Side-chain substitutions in a minibinder against a DUF3700 domain-containing protein

A protein surface built from β-strands and their adjoining loops poses a mixed chemical problem. Its nonpolar side chains favor burial, while its exposed backbone and acidic groups need polar partners to replace any water that a binder displaces. The site considered here is such a surface, on a DUF3700 domain-containing protein from flowering plants (Mesangiospermae), and the binder is a 63-residue miniprotein. All structures and binding effects are computed, and none has been measured.

The target sequence, which may be one domain of the protein, is: MLAVFDKSVAKSPEALQSPNNDGAVSALKDGFLAQHFSSAHSGSVTINLGSSGFLAYSSERQNPLLPRLFAVVDDIFCMFQGHIENVAHLKQQYGLNKTANEVIIVIEAYRTLRDRGPYPPDQVVKDIHGKFAFVLYDCASKSTFLASDVDGCVPFFWGTDSEGHLVLSDDADIVKQGCGKSFSPFPKGCFFTSSGGLRSYEHPRNELKSVPRVDSSGEVCGANFKVDPESKKVDSGMPRVGSAANWSQHY

The starting binder is: MKVKLYISGNNSLIVEKDGNVFPLKLKKPAKGLIKAYVEIDEEDEEEFLEKAKEKAEEIVKNQ

The binder presents its strands to target residues 43–48 and 70–77. Each mutant carries one substitution and is compared with the reference, the best design up to that point, which is initially the starting binder.

The first mutant, p.Lys35Arg, alters a lysine in the binder's fourth strand that lies against target Asp75 and forms a salt bridge with it. It is expected to be a weaker binder. No reliable binding arrangement emerges, so although arginine keeps the positive charge, the fate of the salt bridge is unknown.

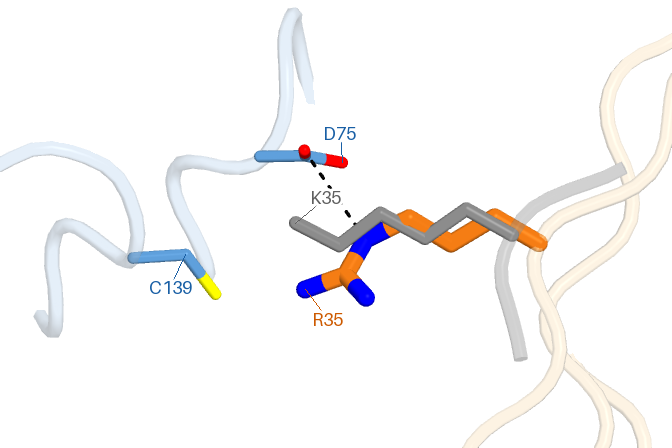
The p.Lys35Arg site with target Asp75 and Cys139, showing the old side chain in gray, the new one in orange and target residues in blue. Dashes in these pictures mark polar contacts in a single prediction; some don't hold up in repeat predictions, and the text doesn't count them.

Binder Asn20, in the third strand, has no consistent contact with the target. Its substitution, p.Asn20Glu, is predicted to be very harmful, and the complex cannot be modelled with confidence. The added negative charge may be unfavorable, but the contacts offer no explanation.

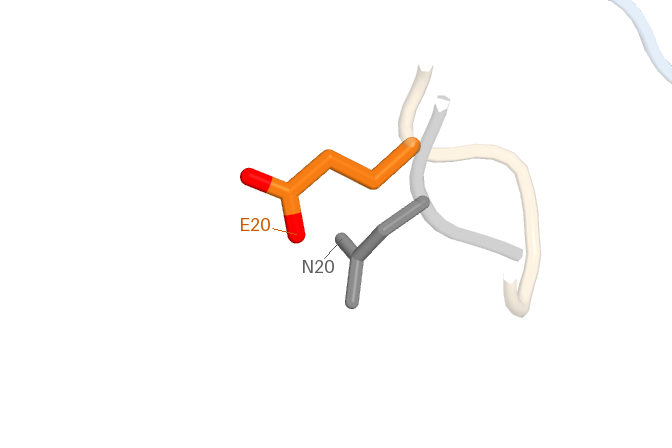
The p.Asn20Glu site, with no target residue near enough to appear.

In p.Gly9Asp, a first-strand glycine that grazes target Asn48 acquires an acidic side chain. A much weaker binder is expected. The binder's placement becomes uncertain, perhaps because the position has little room or needs a backbone conformation that favors glycine.

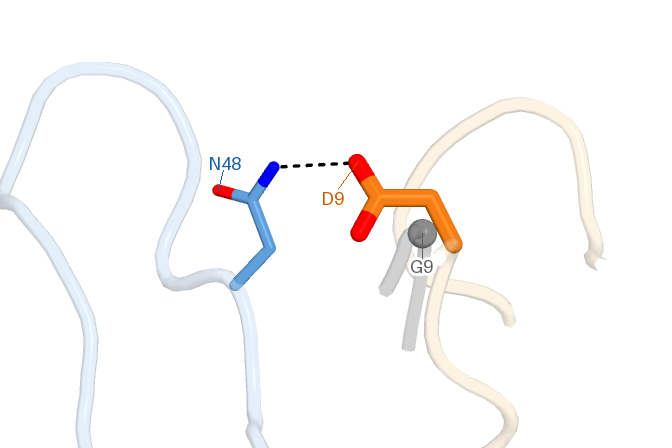
The p.Gly9Asp site with target Asn48.

The substitution p.Leu33Phe enlarges a binder loop residue that rests on target Ile47. It is predicted to be strongly harmful and yields no dependable model of the complex. Both side chains are hydrophobic, so the difficulty may lie in the size and rigidity of the ring.

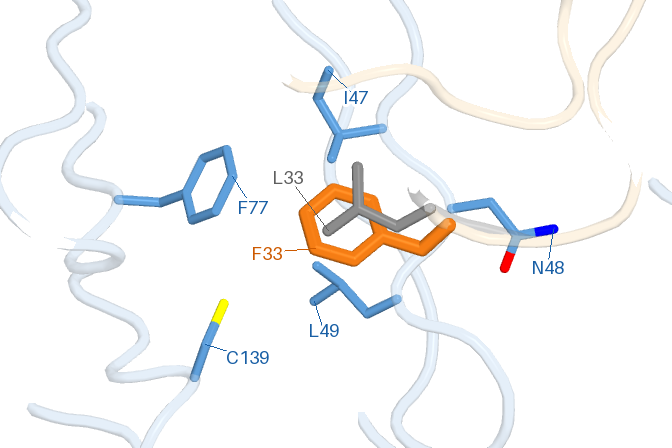
The p.Leu33Phe site with target Ile47, Asn48, Leu49, Phe77 and Cys139.

Binder Val21, in the third strand, contacts target Ala71 and Val72. The mutant p.Val21Thr is expected to be a much stronger binder and becomes the reference. Thr21 lies against target Phe70 and Ala71 and hydrogen-bonds to the backbone of Val72. Threonine keeps the branched shape of valine but exchanges a methyl group for a hydroxyl, which probably suits a place where nonpolar side chains border exposed backbone. Elsewhere, binder Asn10 gains hydrogen bonds to target Ser44 and binder Lys25 meets target Gly43, while binder Ser8 loses contact with target Ile47.

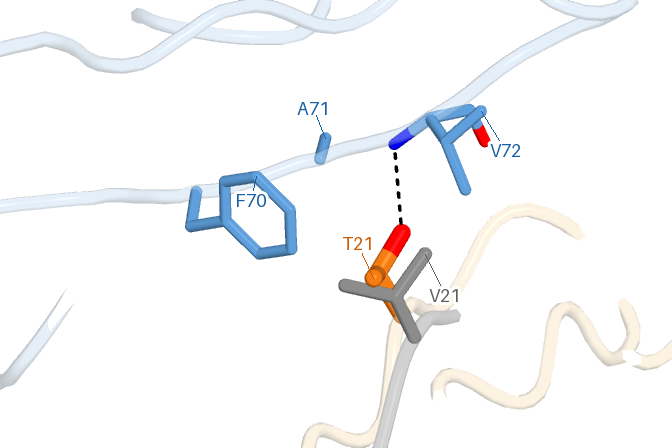
The p.Val21Thr site with target Phe70, Ala71 and Val72.

With Thr21 in place, p.Leu33Phe again replaces the leucine resting on target Ile47. The substitution is predicted to be very harmful here too. The ring still reaches Ile47, but binder Asn10 loses hydrogen bonds to target Thr46 and the Ser44 backbone, gaining one to Ser38, and binder Lys25 leaves target Gly43. The extra bulk seems to disturb the neighboring polar contacts.

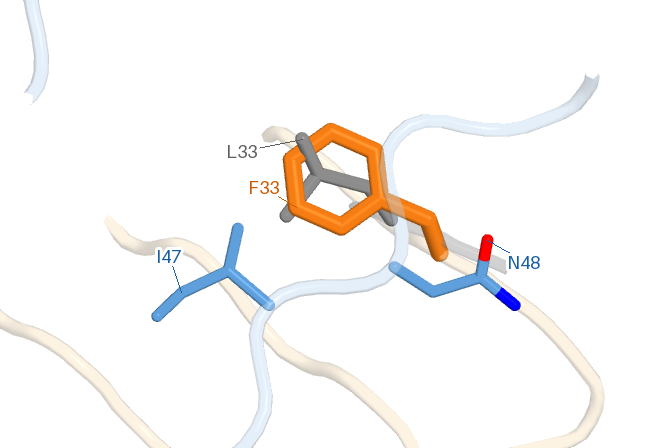
The p.Leu33Phe site in the Thr21 background, with target Ile47 and Asn48.

The same background receives p.Lys35Arg, at the lysine paired with target Asp75. This time the substitution is predicted to be harmless, though without benefit, and the reference is unchanged. Arginine keeps both the packing and the salt bridge, while binder Ile14 loses contact with target Ile47. Either cation can apparently serve here, although the earlier result suggests that this tolerance depends on the rest of the interface.

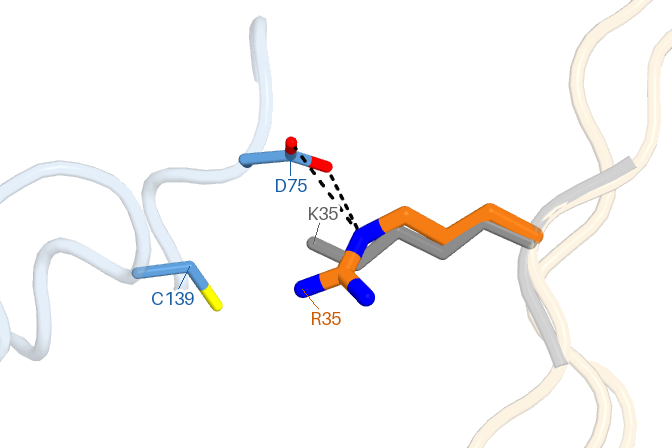
The p.Lys35Arg site in the Thr21 background, with target Asp75 and Cys139.

In the reference, the binder's loop residue Asn10 hydrogen-bonds to target Thr46 and to both the side chain and backbone of Ser44. With p.Asn10Ala, a far weaker binder is expected. Alanine merely rests against Thr46, and the contact between binder Lys25 and target Gly43 disappears. The likely cause is removal of the amide, which can both donate and accept hydrogen bonds.

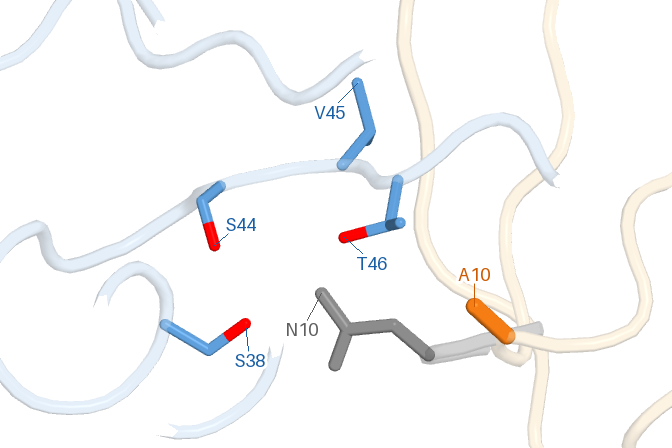
The p.Asn10Ala site with target Ser38, Ser44, Val45 and Thr46.

The mutant p.Ser8Gly removes the side chain of a first-strand serine that hydrogen-bonds to the backbone of target Thr46 and Asn48. The change is predicted to be severely harmful. Glycine only brushes these residues, binder Asn10 exchanges target Ser44 for Ser38, and binder Lys25 parts from target Gly43. The serine hydroxyl probably helps hold the binder in register with the target strand.

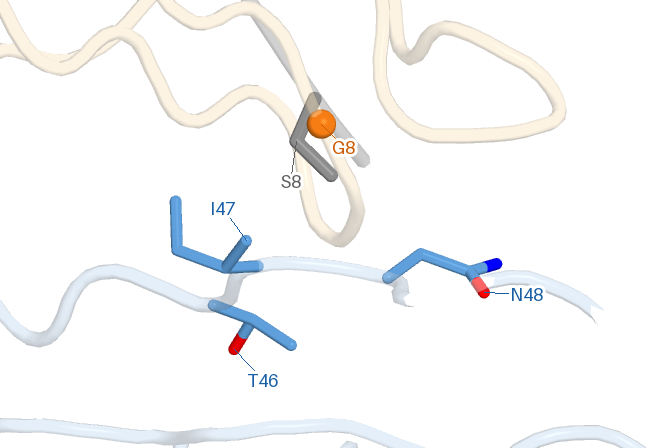
The p.Ser8Gly site with target Thr46, Ile47 and Asn48.

Further along the interface, binder Tyr6 lies against target Val72 and Phe77 and hydrogen-bonds to the side chain and backbone of Asp75. The mutant p.Tyr6Met is expected to be a much weaker binder. Its position on the target is unresolved, but methionine has neither the ring nor the hydroxyl, and presumably cannot serve the nonpolar and acidic partners together.

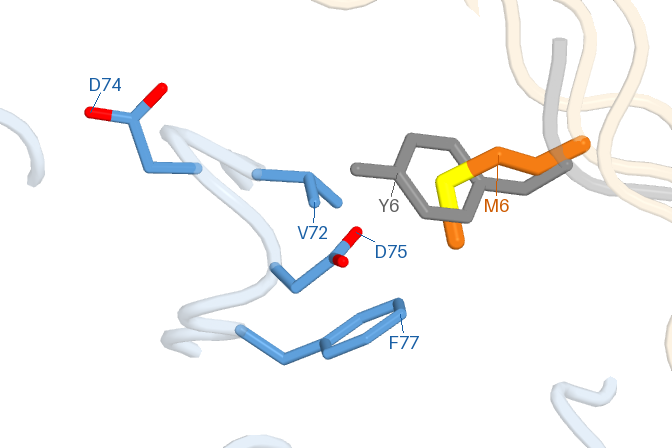
The p.Tyr6Met site with target Val72, Asp74, Asp75 and Phe77.

The substitution p.Leu13Val shortens a second-strand residue that has only marginal contact with target Val45. It is predicted to be highly harmful. Valine has no persistent target contact, and binder Asn10 loses its hydrogen bonds to target Ser44, although new packing appears between binder Ser8 and target Ile47 and between Asn10 and target Thr46. The effect may be indirect, arising from altered packing within the binder.

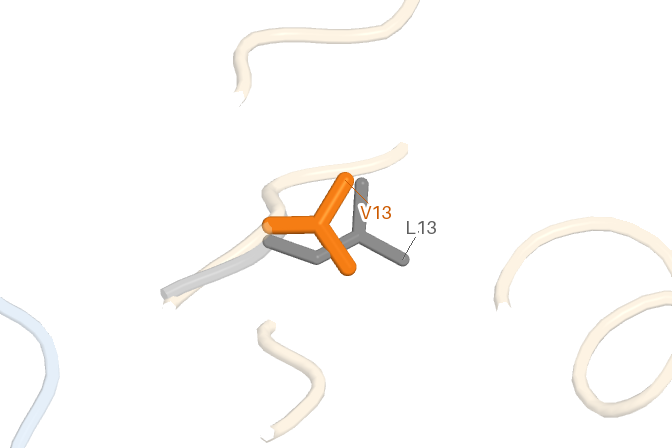
The p.Leu13Val site, with no target residue within drawing range.

Binder Lys25, in the third strand, touches target Gly43 and hydrogen-bonds to the Ser44 backbone. A weaker binder is expected from p.Lys25Arg. Arginine preserves both interactions, yet binder Asn10 switches from target Ser44 to Ser38. The broader guanidinium group may crowd the polar network around this target loop.

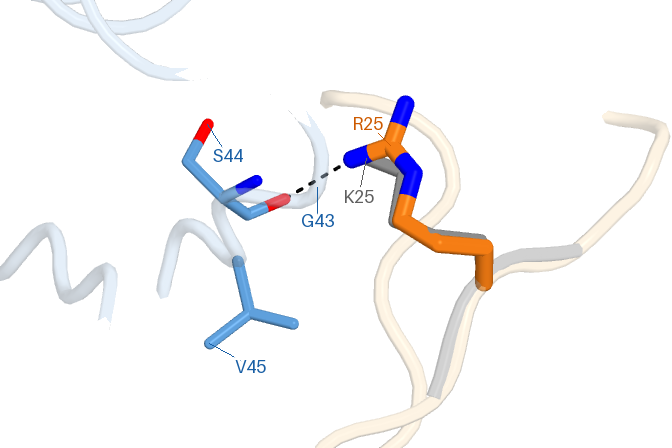
The p.Lys25Arg site with target Gly43, Ser44 and Val45.

In the second strand, binder Glu16 lies against target Val72, close to the like charge of target Asp74. Shortening it with p.Glu16Asp is predicted to be very harmful. Aspartate makes no lasting target contact and the binder moves: its Asn11 and Leu13 meet target Val45 and its Ser8 meets target Ile47, but its Asn10 loses the hydrogen bonds to target Ser44 and Thr46. The reach of glutamate may be needed to maintain the contact with Val72.

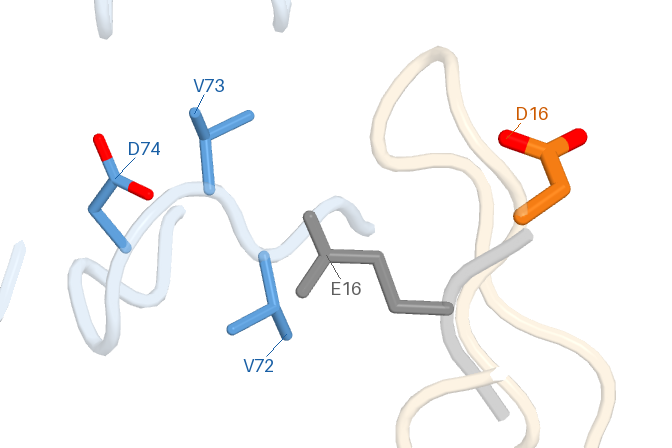
The p.Glu16Asp site with target Val72, Val73 and Asp74.

The mutant p.Glu16Leu instead makes this neighbor of target Val72 and Asp74 nonpolar. It is expected to be a much weaker binder as well. Leucine also fails to hold the target, and the binder resettles with the same new packing, losing the hydrogen bonds from its Asn10 to target Ser44 and from its Tyr6 to the target Asp75 backbone. Since neither keeping nor removing the charge preserves the fit, glutamate's combination of length and polar tip probably matters more than the apparent repulsion.

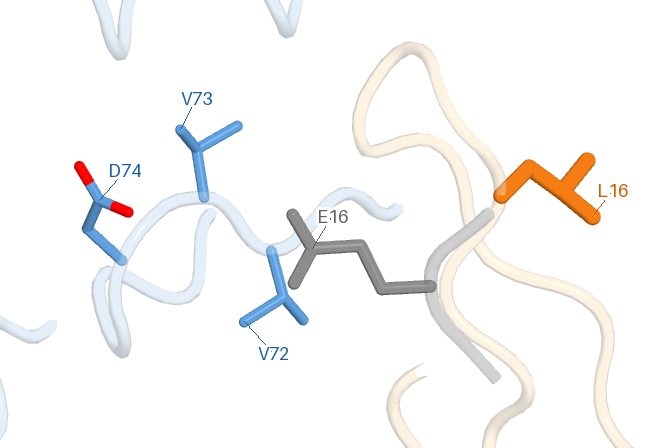
The p.Glu16Leu site with target Val72, Val73 and Asp74.

The substitution p.Lys31Pro falls in a binder loop, at a residue with no regular target partner. It is predicted to be harmful. Proline likewise makes no stable contact, but binder Asn10 releases target Ser44 and binder Lys25 releases target Gly43. Restricting the loop's backbone may alter how nearby segments meet the target.

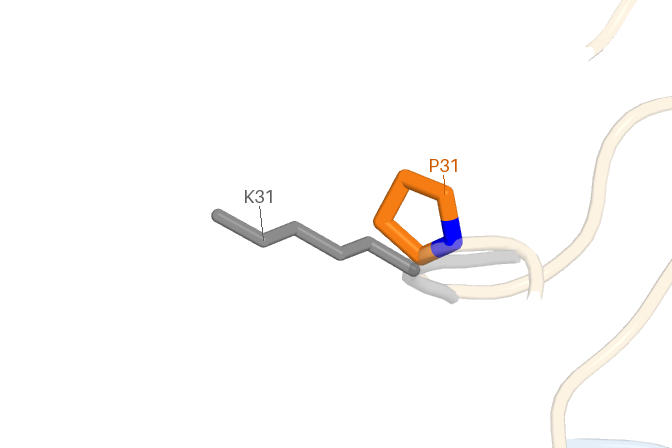
The p.Lys31Pro site, with no target residue close enough to be shown.

Binder Leu24, in the third strand, just reaches target Val45. The mutant p.Leu24Lys is expected to be a far weaker binder. Lysine keeps that faint contact and the rest of the interface is unchanged, so the contacts do not explain the result. The leucine may support the binder's own fold.

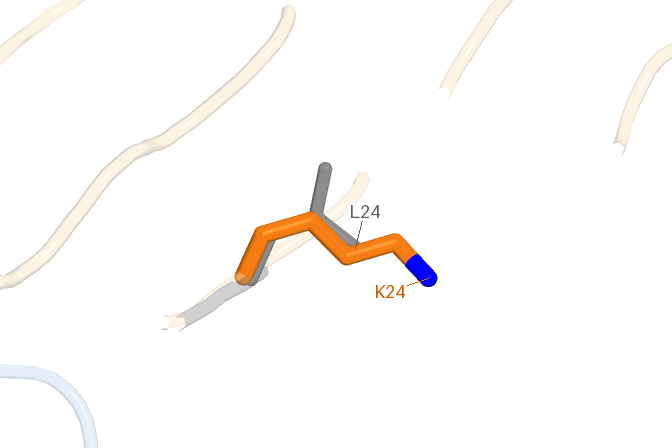
The p.Leu24Lys site, drawn without target residues because none lies near enough.

In p.Gly32Ile, a branched side chain is added to a binder loop glycine that skims target Asn48. The substitution is predicted to be strongly harmful. Isoleucine finds no lasting partner, and binder Lys25 loses target Gly43 while binder Ser8 regains target Ile47. The loop may require a conformation that isoleucine adopts poorly.

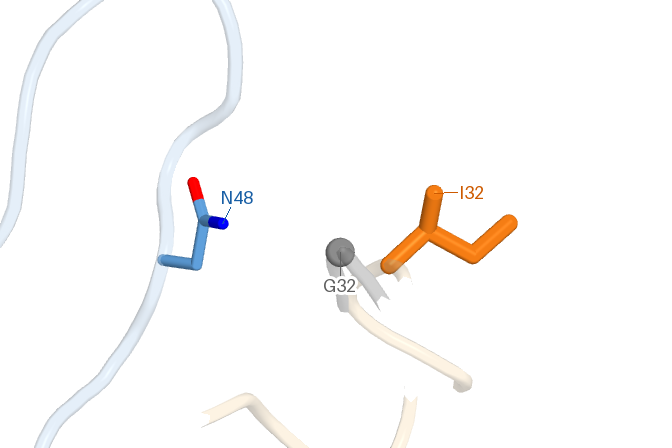
The p.Gly32Ile site with target Asn48.

Binder Pro23, in the third strand, rests on target Val45. Its substitution, p.Pro23Leu, is predicted to be helpful, and this mutant becomes the reference. Leucine keeps Val45 and extends to target Tyr57 and Phe70, probably covering a hydrophobic patch that proline is too compact to fill. Binder Glu16 also gains contact with target Val73, while the hydrogen bond from binder Asn10 to target Thr46 and the contact of binder Lys25 with target Gly43 are lost.

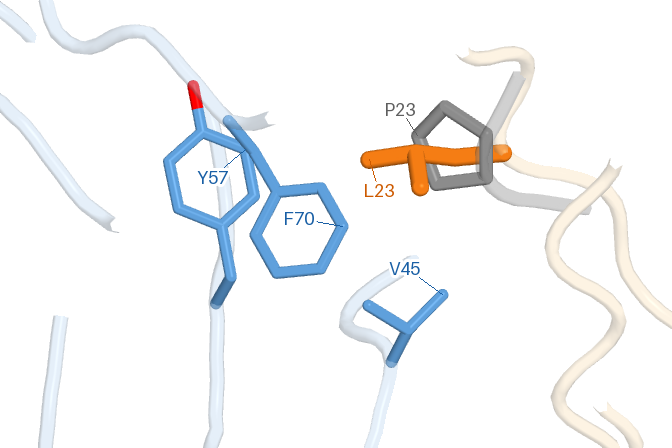
The p.Pro23Leu site with target Val45, Tyr57 and Phe70.

The best design overall therefore carries p.Val21Thr and p.Pro23Leu. It is expected to be a much stronger binder than the starting design, and its interface is modelled with confidence.

Its sequence is: MKVKLYISGNNSLIVEKDGNTFLLKLKKPAKGLIKAYVEIDEEDEEEFLEKAKEKAEEIVKNQ

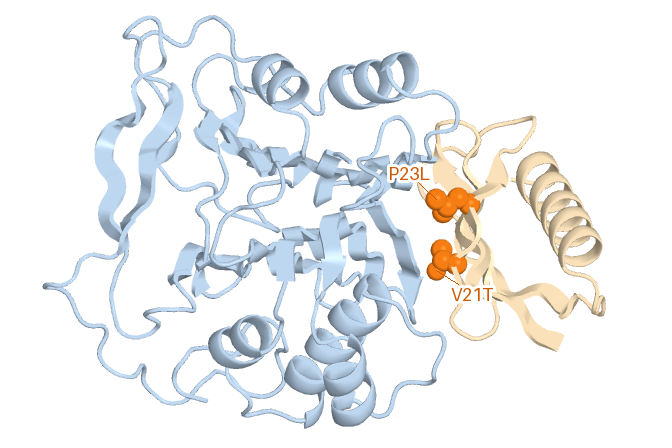
The final complex, with the target in pale blue, the binder in pale orange and the side chains introduced by p.Val21Thr and p.Pro23Leu as orange spheres.

For this target, the predictions favor aliphatic packing bordered by closely fitted polar groups. On the nonpolar surface, binder Leu23 covers target Val45, Tyr57 and Phe70, and binder Leu33 and the untested Ile14 meet target Ile47. The target's exposed backbone favors small hydroxyl residues, namely binder Thr21 at Val72 and binder Ser8 at Thr46 and Asn48, while target Ser44 is served by the amide of binder Asn10 and by binder Lys25. Target Asp75 takes the hydroxyl-bearing ring of binder Tyr6 and cations at binder positions 35 and 4, the latter untested, and glutamate is preferred at binder position 16 despite the nearby target Asp74.

The predictions disfavor removing these hydrogen-bonding groups, placing phenylalanine at binder position 33 or arginine at 25, and adding side chains to binder Gly9 or Gly32. They also favor keeping binder Leu13, Asn20, Leu24 and Lys31, where the substitutions tried are computed to weaken binding even though these residues have little or no contact with the target.